Mutating a minibinder against a reactive intermediate/imine deaminase

The target was the reactive intermediate/imine deaminase from a Crocinitomicaceae bacterium.

Target sequence: MKSKINIPNAPVPVGPYSQAVNYNGLIIASGQIGINPKTGILSSNSLESELNQIFENIDALLLASKLKRENILKCSIFLKNMDDFNEVNEIYSRFFEEPYPSRETVEVSRLPKDANIEISFIAGK

Starting binder sequence: GNASISEEFRFSPEELREHVEYLKRLIRRARRRGLTVDQAMARASLMIAIFEMQMPAEELDAELRDQ

Here is the predicted structure of the unmutated complex.
């Protein structure tokens, strides 16, 4: 049976979805955009600021399940512009050590709040 | 279930120590890449706020700055 994950200081869902769910030790998380949970404002001054905020939000969801970044199994990256791929990839690499999560990256027409990047993940021990 | 949700925000002493040590590793990595300790801690502000719910802020701050 799945259970809902909810923690303080994480972005609150604005629709019919959970921030993350737990199923048999797997954490399946909704896509995260670079919204600062305290201000509700997208951190879009640079791709680096956007990614830093995304990973801060991801860290909060991981902590709610007592997990760490090393427990991430897969990331799905959604980009508004694939021309950003190399810069995003370089910054993204700073958040992980080997072995890296499996990954996919795709370009999309638009993201919520006109974000440039959205990342969802699956984690587990 | 519902008990799991409330328990997710309460670490056992062992779990809390494990995750504080993990945060120290993250700060060390940022420092090796050239960030100041202040910059590294700013990027971990949500994690720090969560840990401060279960341990003294002065104690946590001192440990993190020693990286």

All structures and binding outcomes here were predictions, and none was checked by experiment.

Trial 1 made Y22D/R33D in the binder's second helix and was predicted to bind worse than the starting design. An aromatic ring and a positive side chain both became short acids, but neither design could be placed reliably on the target, so contacts could not explain the result. The mutations were dropped.

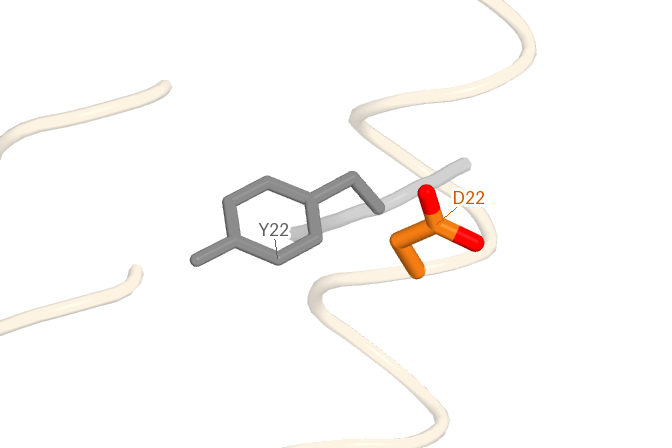
Y22D, with the old binder laid onto the new pose, the old side chain gray and the new one orange; target residues, blue in the close-ups, are too distant to be drawn here. These views use one predicted model apiece and draw its polar contacts as dashes; a bond that most other predictions lack is treated as absent in the text.

Trial 2, R43S/A49T in the binder's third helix, left the score about the same. With two small hydroxyl side chains added, the binding position was still uncertain, and the starting design stayed.

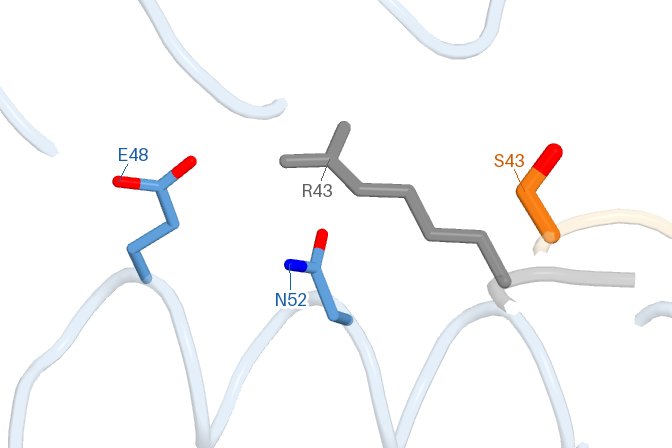
R43S, with target E48 and N52.

Trial 3 introduced S45R, also in helix 3, and the modelled interface improved. The binder now had a defined pose, in which R45 formed a salt bridge with E56 on a target helix. Arginine offers reach and charge that serine lacks, which probably helped anchor the binder. This became the best design so far.

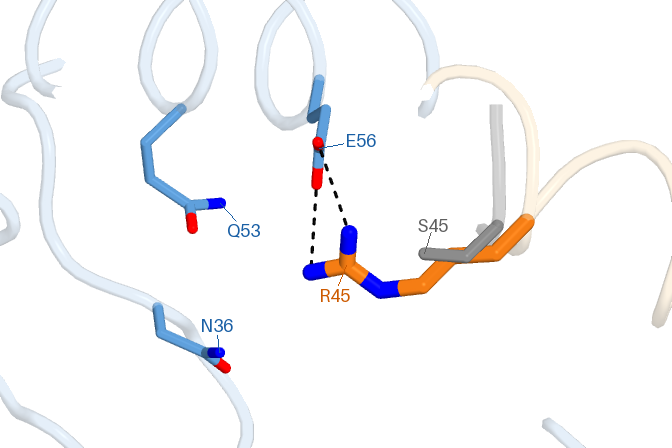
S45R, with target N36, Q53 and E56.

In trial 4, F11I/E18Q/L26I was strongly disfavored by the calculation and discarded. Binder F11, in a loop, had rested against target L63 and K66. On binder helix 2, E18 had formed a salt bridge with target K68, and L26 had touched target R69. The variant had no dependable pose. Losing the charge pair or reshaping either hydrophobic contact could have been responsible.

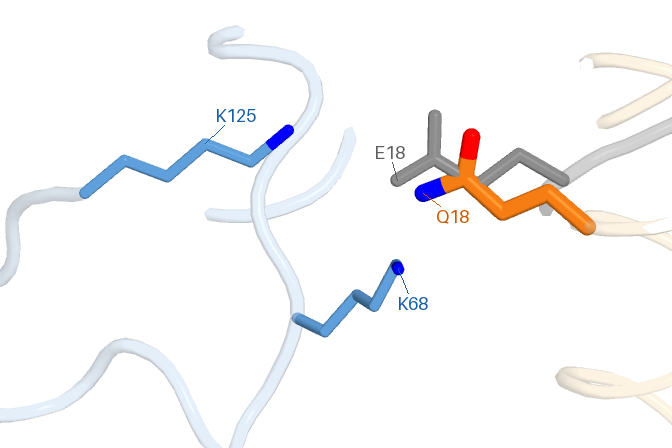
E18Q, with the variant laid onto the earlier design's pose beside target K68 and K125.

Trial 5, E18L/R45K/I50W, was predicted to bind far worse and was not kept. Binder E18 and R45 had paired with target K68 and E56, while binder I50 had sat against target I7 and L63; afterward the placement was uncertain. Leucine cannot form a salt bridge, lysine has less reach than arginine, and tryptophan may have been too bulky, but these effects were not separated.

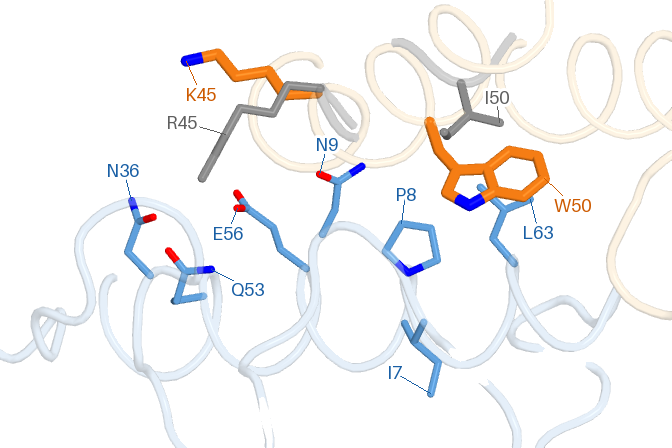
I50W and R45K, with target I7, P8, N9, Q53, E56 and L63.

Trial 6 tested N2I/H19F, with little change in predicted binding. Binder H19, on helix 2, had touched target K66 and K68 and hydrogen bonded to the K66 backbone. Phenylalanine gave up that bond but added packing with target L63 and L67, perhaps an even trade. Binder I2 only grazed target K38. The pose also shifted, taking binder F11 and I50 off target L63. Neither mutation was retained.

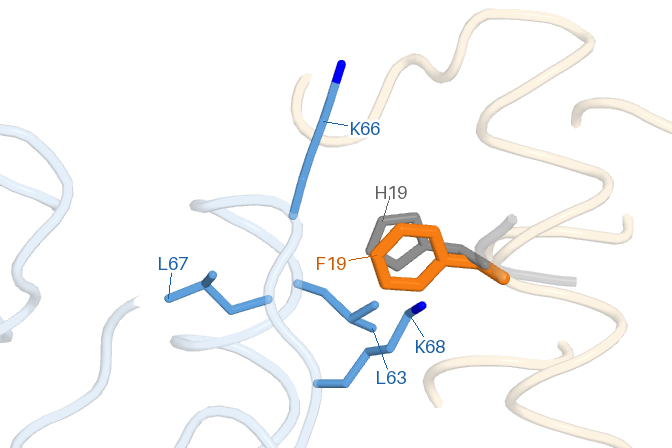
H19F, with target L63, K66, L67 and K68.

With I5V in trial 7, the score stayed about level. Neither side chain at this helix 1 position made lasting contact with the target. Elsewhere, binder R43 gained a hydrogen bond to target N52 while binder R45 lost its salt bridge. The S45R design remained the best design so far.

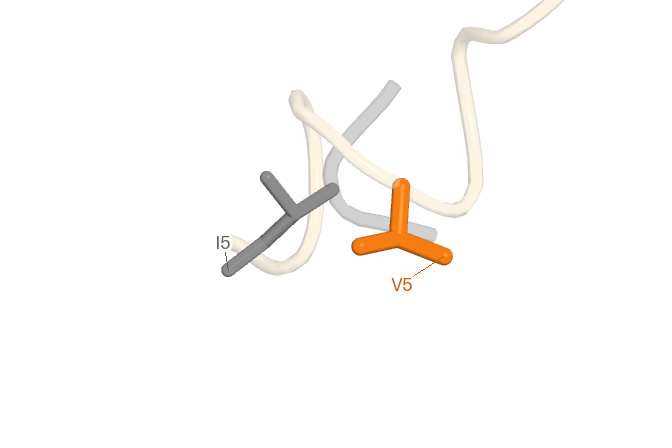
I5V, with the old binder laid onto the new pose and no target residue near enough to draw.

Trial 8, F9N/R29Y/R43Y, was inferior by the score and was set aside. Binder F9, on helix 1, had covered target L63 and A64. Binder R29, on helix 2, had hydrogen bonded to the backbone of target S93, R94 and F96, and binder R43 had paired with target E48. No reliable pose remained. Arginine suits the exposed carbonyls at a helix end, and tyrosine probably could not replace it there, although any of the three mutations may have contributed.

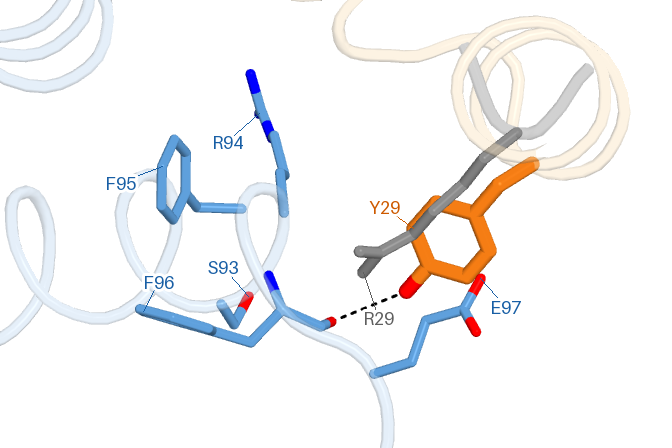
R29Y, with target S93, R94, F95, F96 and E97.

Trial 9 combined M41L/M53E/D66A and was predicted to boost binding greatly. On binder helix 3, M53 had made no consistent contact, whereas E53 hydrogen bonded to N9 in a target loop. Binder positions 41 and 66 stayed off the interface, and binder L46 gained contact with target N57. The new bond to the asparagine was the most visible explanation, but its contribution was not isolated. All three mutations were carried forward.

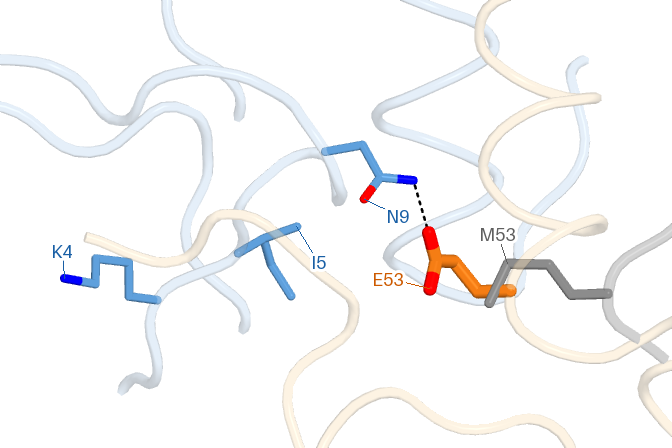
M53E, with target K4, I5 and N9.

Trial 10 applied H19F alone to this new background, and the modelled interface deteriorated. The ring again added contact with target L67 at the cost of the backbone bond to target K66. This time histidine already reached target L63, so phenylalanine may have had less to offer. Binder R43 also lost its salt bridge with target E48. Histidine stayed.

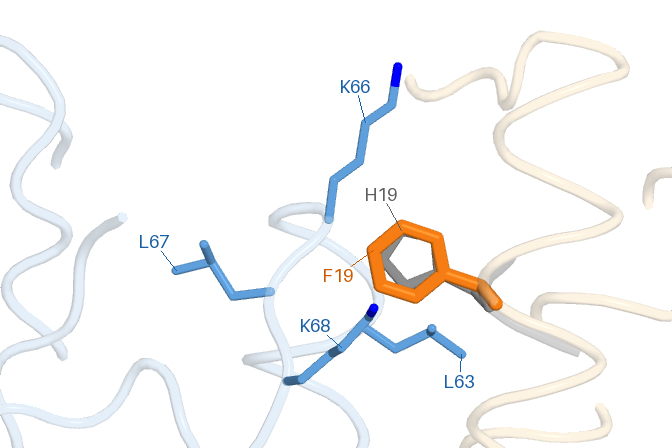
H19F, beside target L63, K66, L67 and K68.

Trial 11, S4D/H19F, was likewise disfavored by the calculation and dropped. Binder F19 made the same exchange of contacts, and D4 lost the light touch that binder S4 had made with target N9. Binder F11 also came off target L63, and binder L46 off target P37 and N57, losses that small gains elsewhere apparently did not offset.

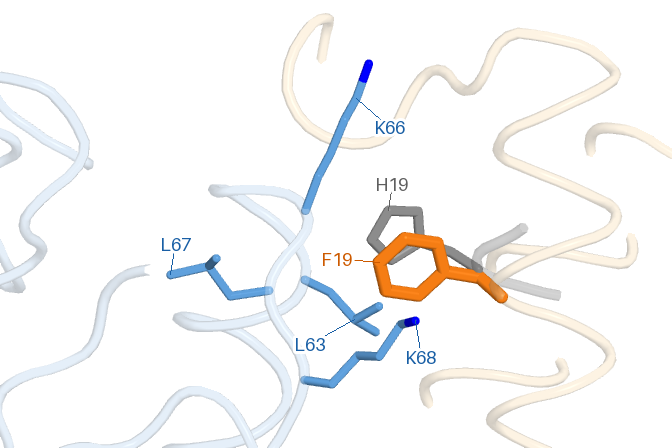
H19F, among target L63, K66, L67 and K68.

In trial 12, E18K/L26V/R33P was predicted to diminish binding sharply. These binder residues had contacted target K68, R69 and R94, respectively, and the variant could no longer be placed with confidence. Lysine would face another positive charge, valine shortens a packing side chain, and proline tends to break helices. Any of these could have mattered, and none was kept.

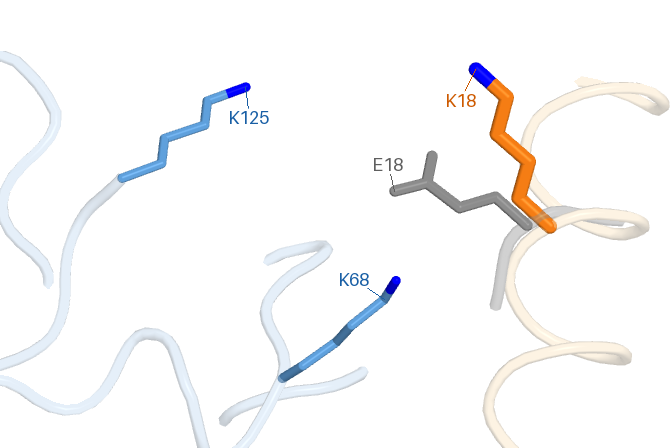
E18K, with target K68 and K125.

Trial 13, F9L/L46A, was far inferior by the score and was rejected. Binder L46, on helix 3, had nestled among target P37, K38, E56, N57 and A60, of which alanine reached only E56. Binder position 9 kept target A64 and traded target P8 for K66. The lost leucine packing seemed the likelier cause, though L46A was not tested alone.

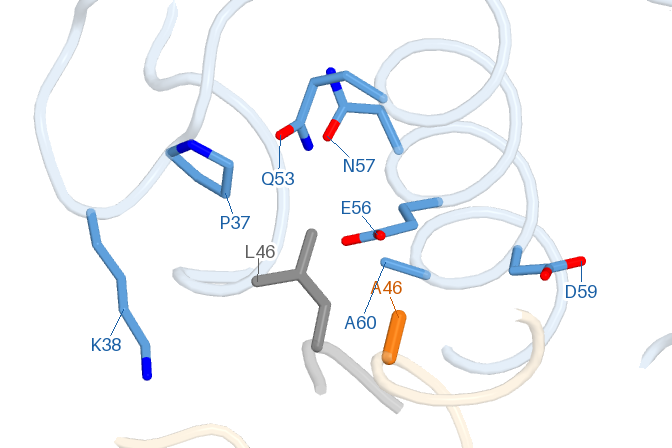
L46A, with target P37, K38, E56, N57 and A60.

Trial 14 made E18N/A49S/F51Y, and the modelled interface deteriorated severely, leaving no trustworthy pose. Asparagine removed the charge facing target K68. On binder helix 3, A49 had only brushed target N9 and K38, while F51 had lain against target L63, where an added hydroxyl might be unwelcome. The best design so far was unchanged.

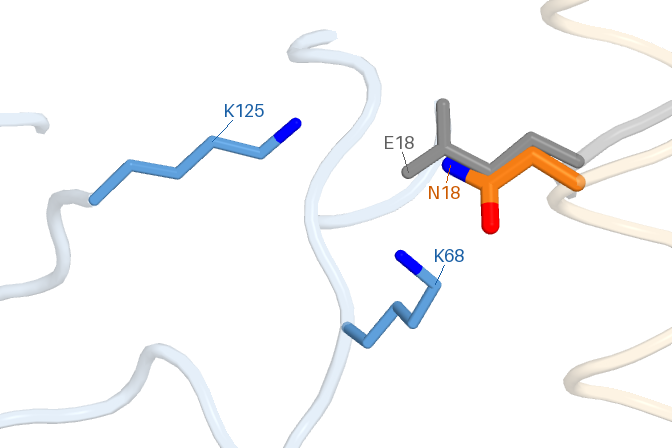
E18N, with target K68 and K125.

A44S, in trial 15, was predicted to bind worse and was not adopted. Neither residue had steady contact with the target, yet binder L46 lost target P37 and E56, and binder H19 lost target L63. Serine is more polar than alanine and less suited to a helix, so it may have disturbed the interface indirectly through helix 3.

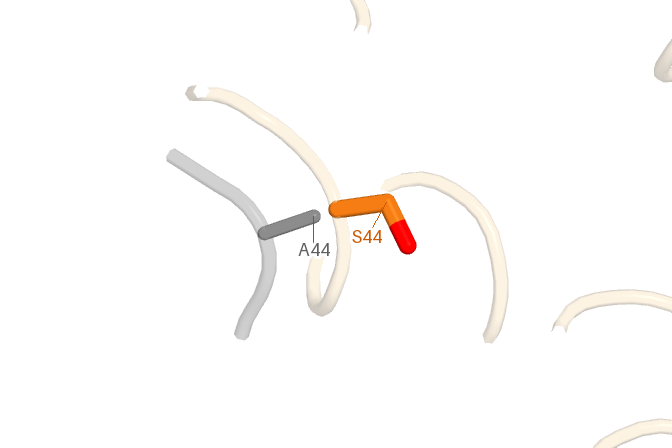
A44S, with no target residue near enough to draw.

Trial 16 paired H19F/F51L and was favored by the calculation. Binder F19 again traded the backbone bond for packing across target L63, K66, L67 and K68, and binder L51 touched target L63 as F51 had. Since H19F alone had been disfavored on the same background, F51L made the difference in this pairing. The contacts did not show why; perhaps the smaller leucine left room for the new ring. Both mutations entered the best design so far.

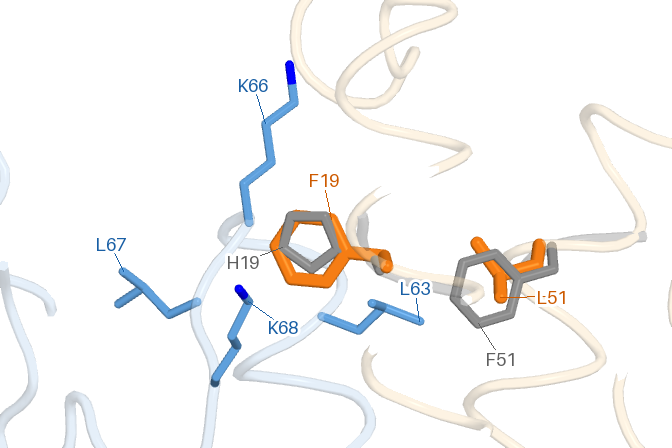
H19F and F51L, with target L63, K66, L67 and K68.

Trial 17, E8H/R43Q/M47H, was predicted to bind much worse and was discarded. Binder H8 gained contact with target A64, but binder Q43 lost the arginine's hydrogen bond and packing with target N52. Binder H47 still met target D59 and L63, where a rigid polar ring may have fitted less well than flexible methionine. The pose shifted, separating binder F11, R45 and L46 from target L63, Q53 and P37, respectively.

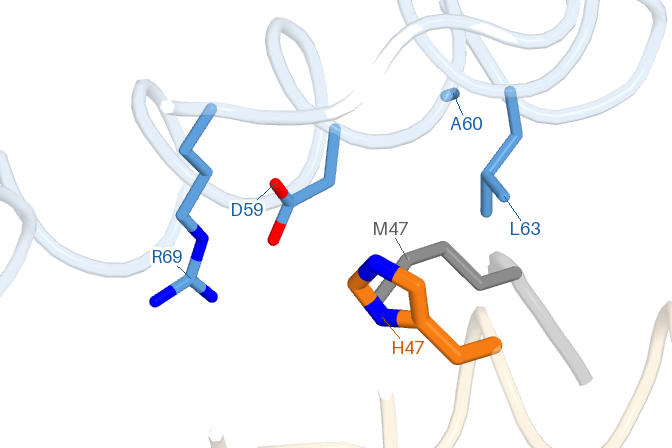
M47H, with target D59, A60, L63 and R69.

Trial 18 reversed a charge with R29D, and predicted binding stayed about the same. Binder R29 had hydrogen bonded to the backbone of target R94, F95 and F96 and formed a salt bridge with target E97. Aspartate lost all of this and sat near that acid. Relief of repulsion from target R69 may have compensated, but the contacts did not fully explain the tolerance. Arginine was retained.

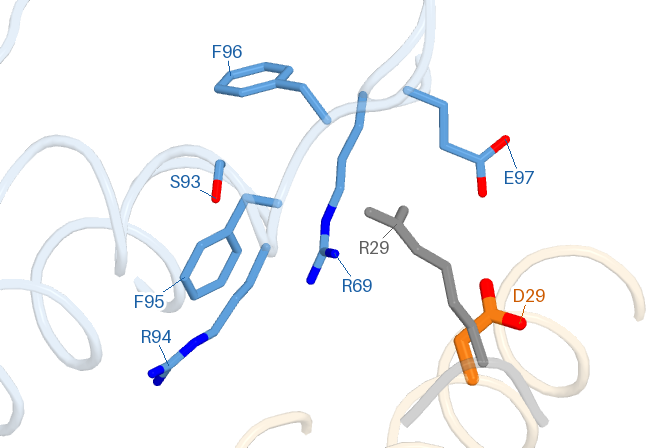
R29D, with target R69, R94, F95, F96 and E97.

The best design overall came from trial 16. It carried H19F/M41L/S45R/F51L/M53E/D66A, had a confidently modelled interface, and was predicted to bind far better than the start.

Final binder sequence: GNASISEEFRFSPEELREFVEYLKRLIRRARRRGLTVDQALARARLMIAILEEQMPAEELDAELRAQ

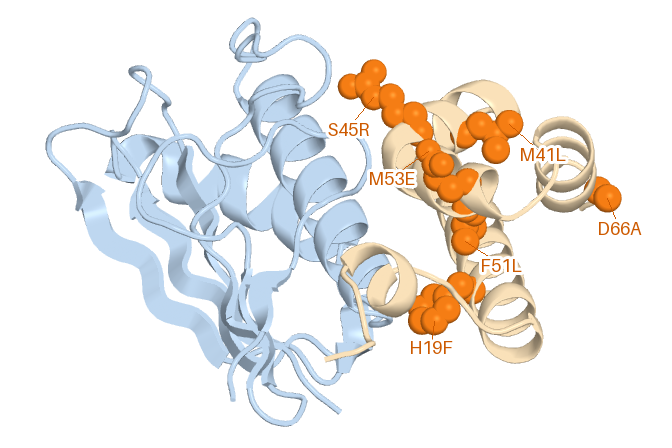
The whole final complex, with the target pale blue, the binder pale orange and the side chains that differ from the start as orange spheres.

For this target, the predictions favored a hydrophobic cluster around target L63, supplied by binder F11, F19, M47, I50 and L51, with binder L46 filling the space by target P37, E56, N57 and A60. Phenylalanine at binder position 19 was favored only alongside leucine at 51. Around that core, they favored long polar side chains, most clearly binder R45 facing target E56. Binder E18 facing target K68, binder R43 facing target N52 and binder E53 facing target N9 were supported only by combined mutations, while binder R29 proved replaceable despite its many bonds.

The calculation disfavored serine at binder position 44 and every variant that removed the acid at 18. It also disfavored combinations that shrank binder L46, put tryptophan at 50, added polarity at 47 or 51, or placed proline in helix 2.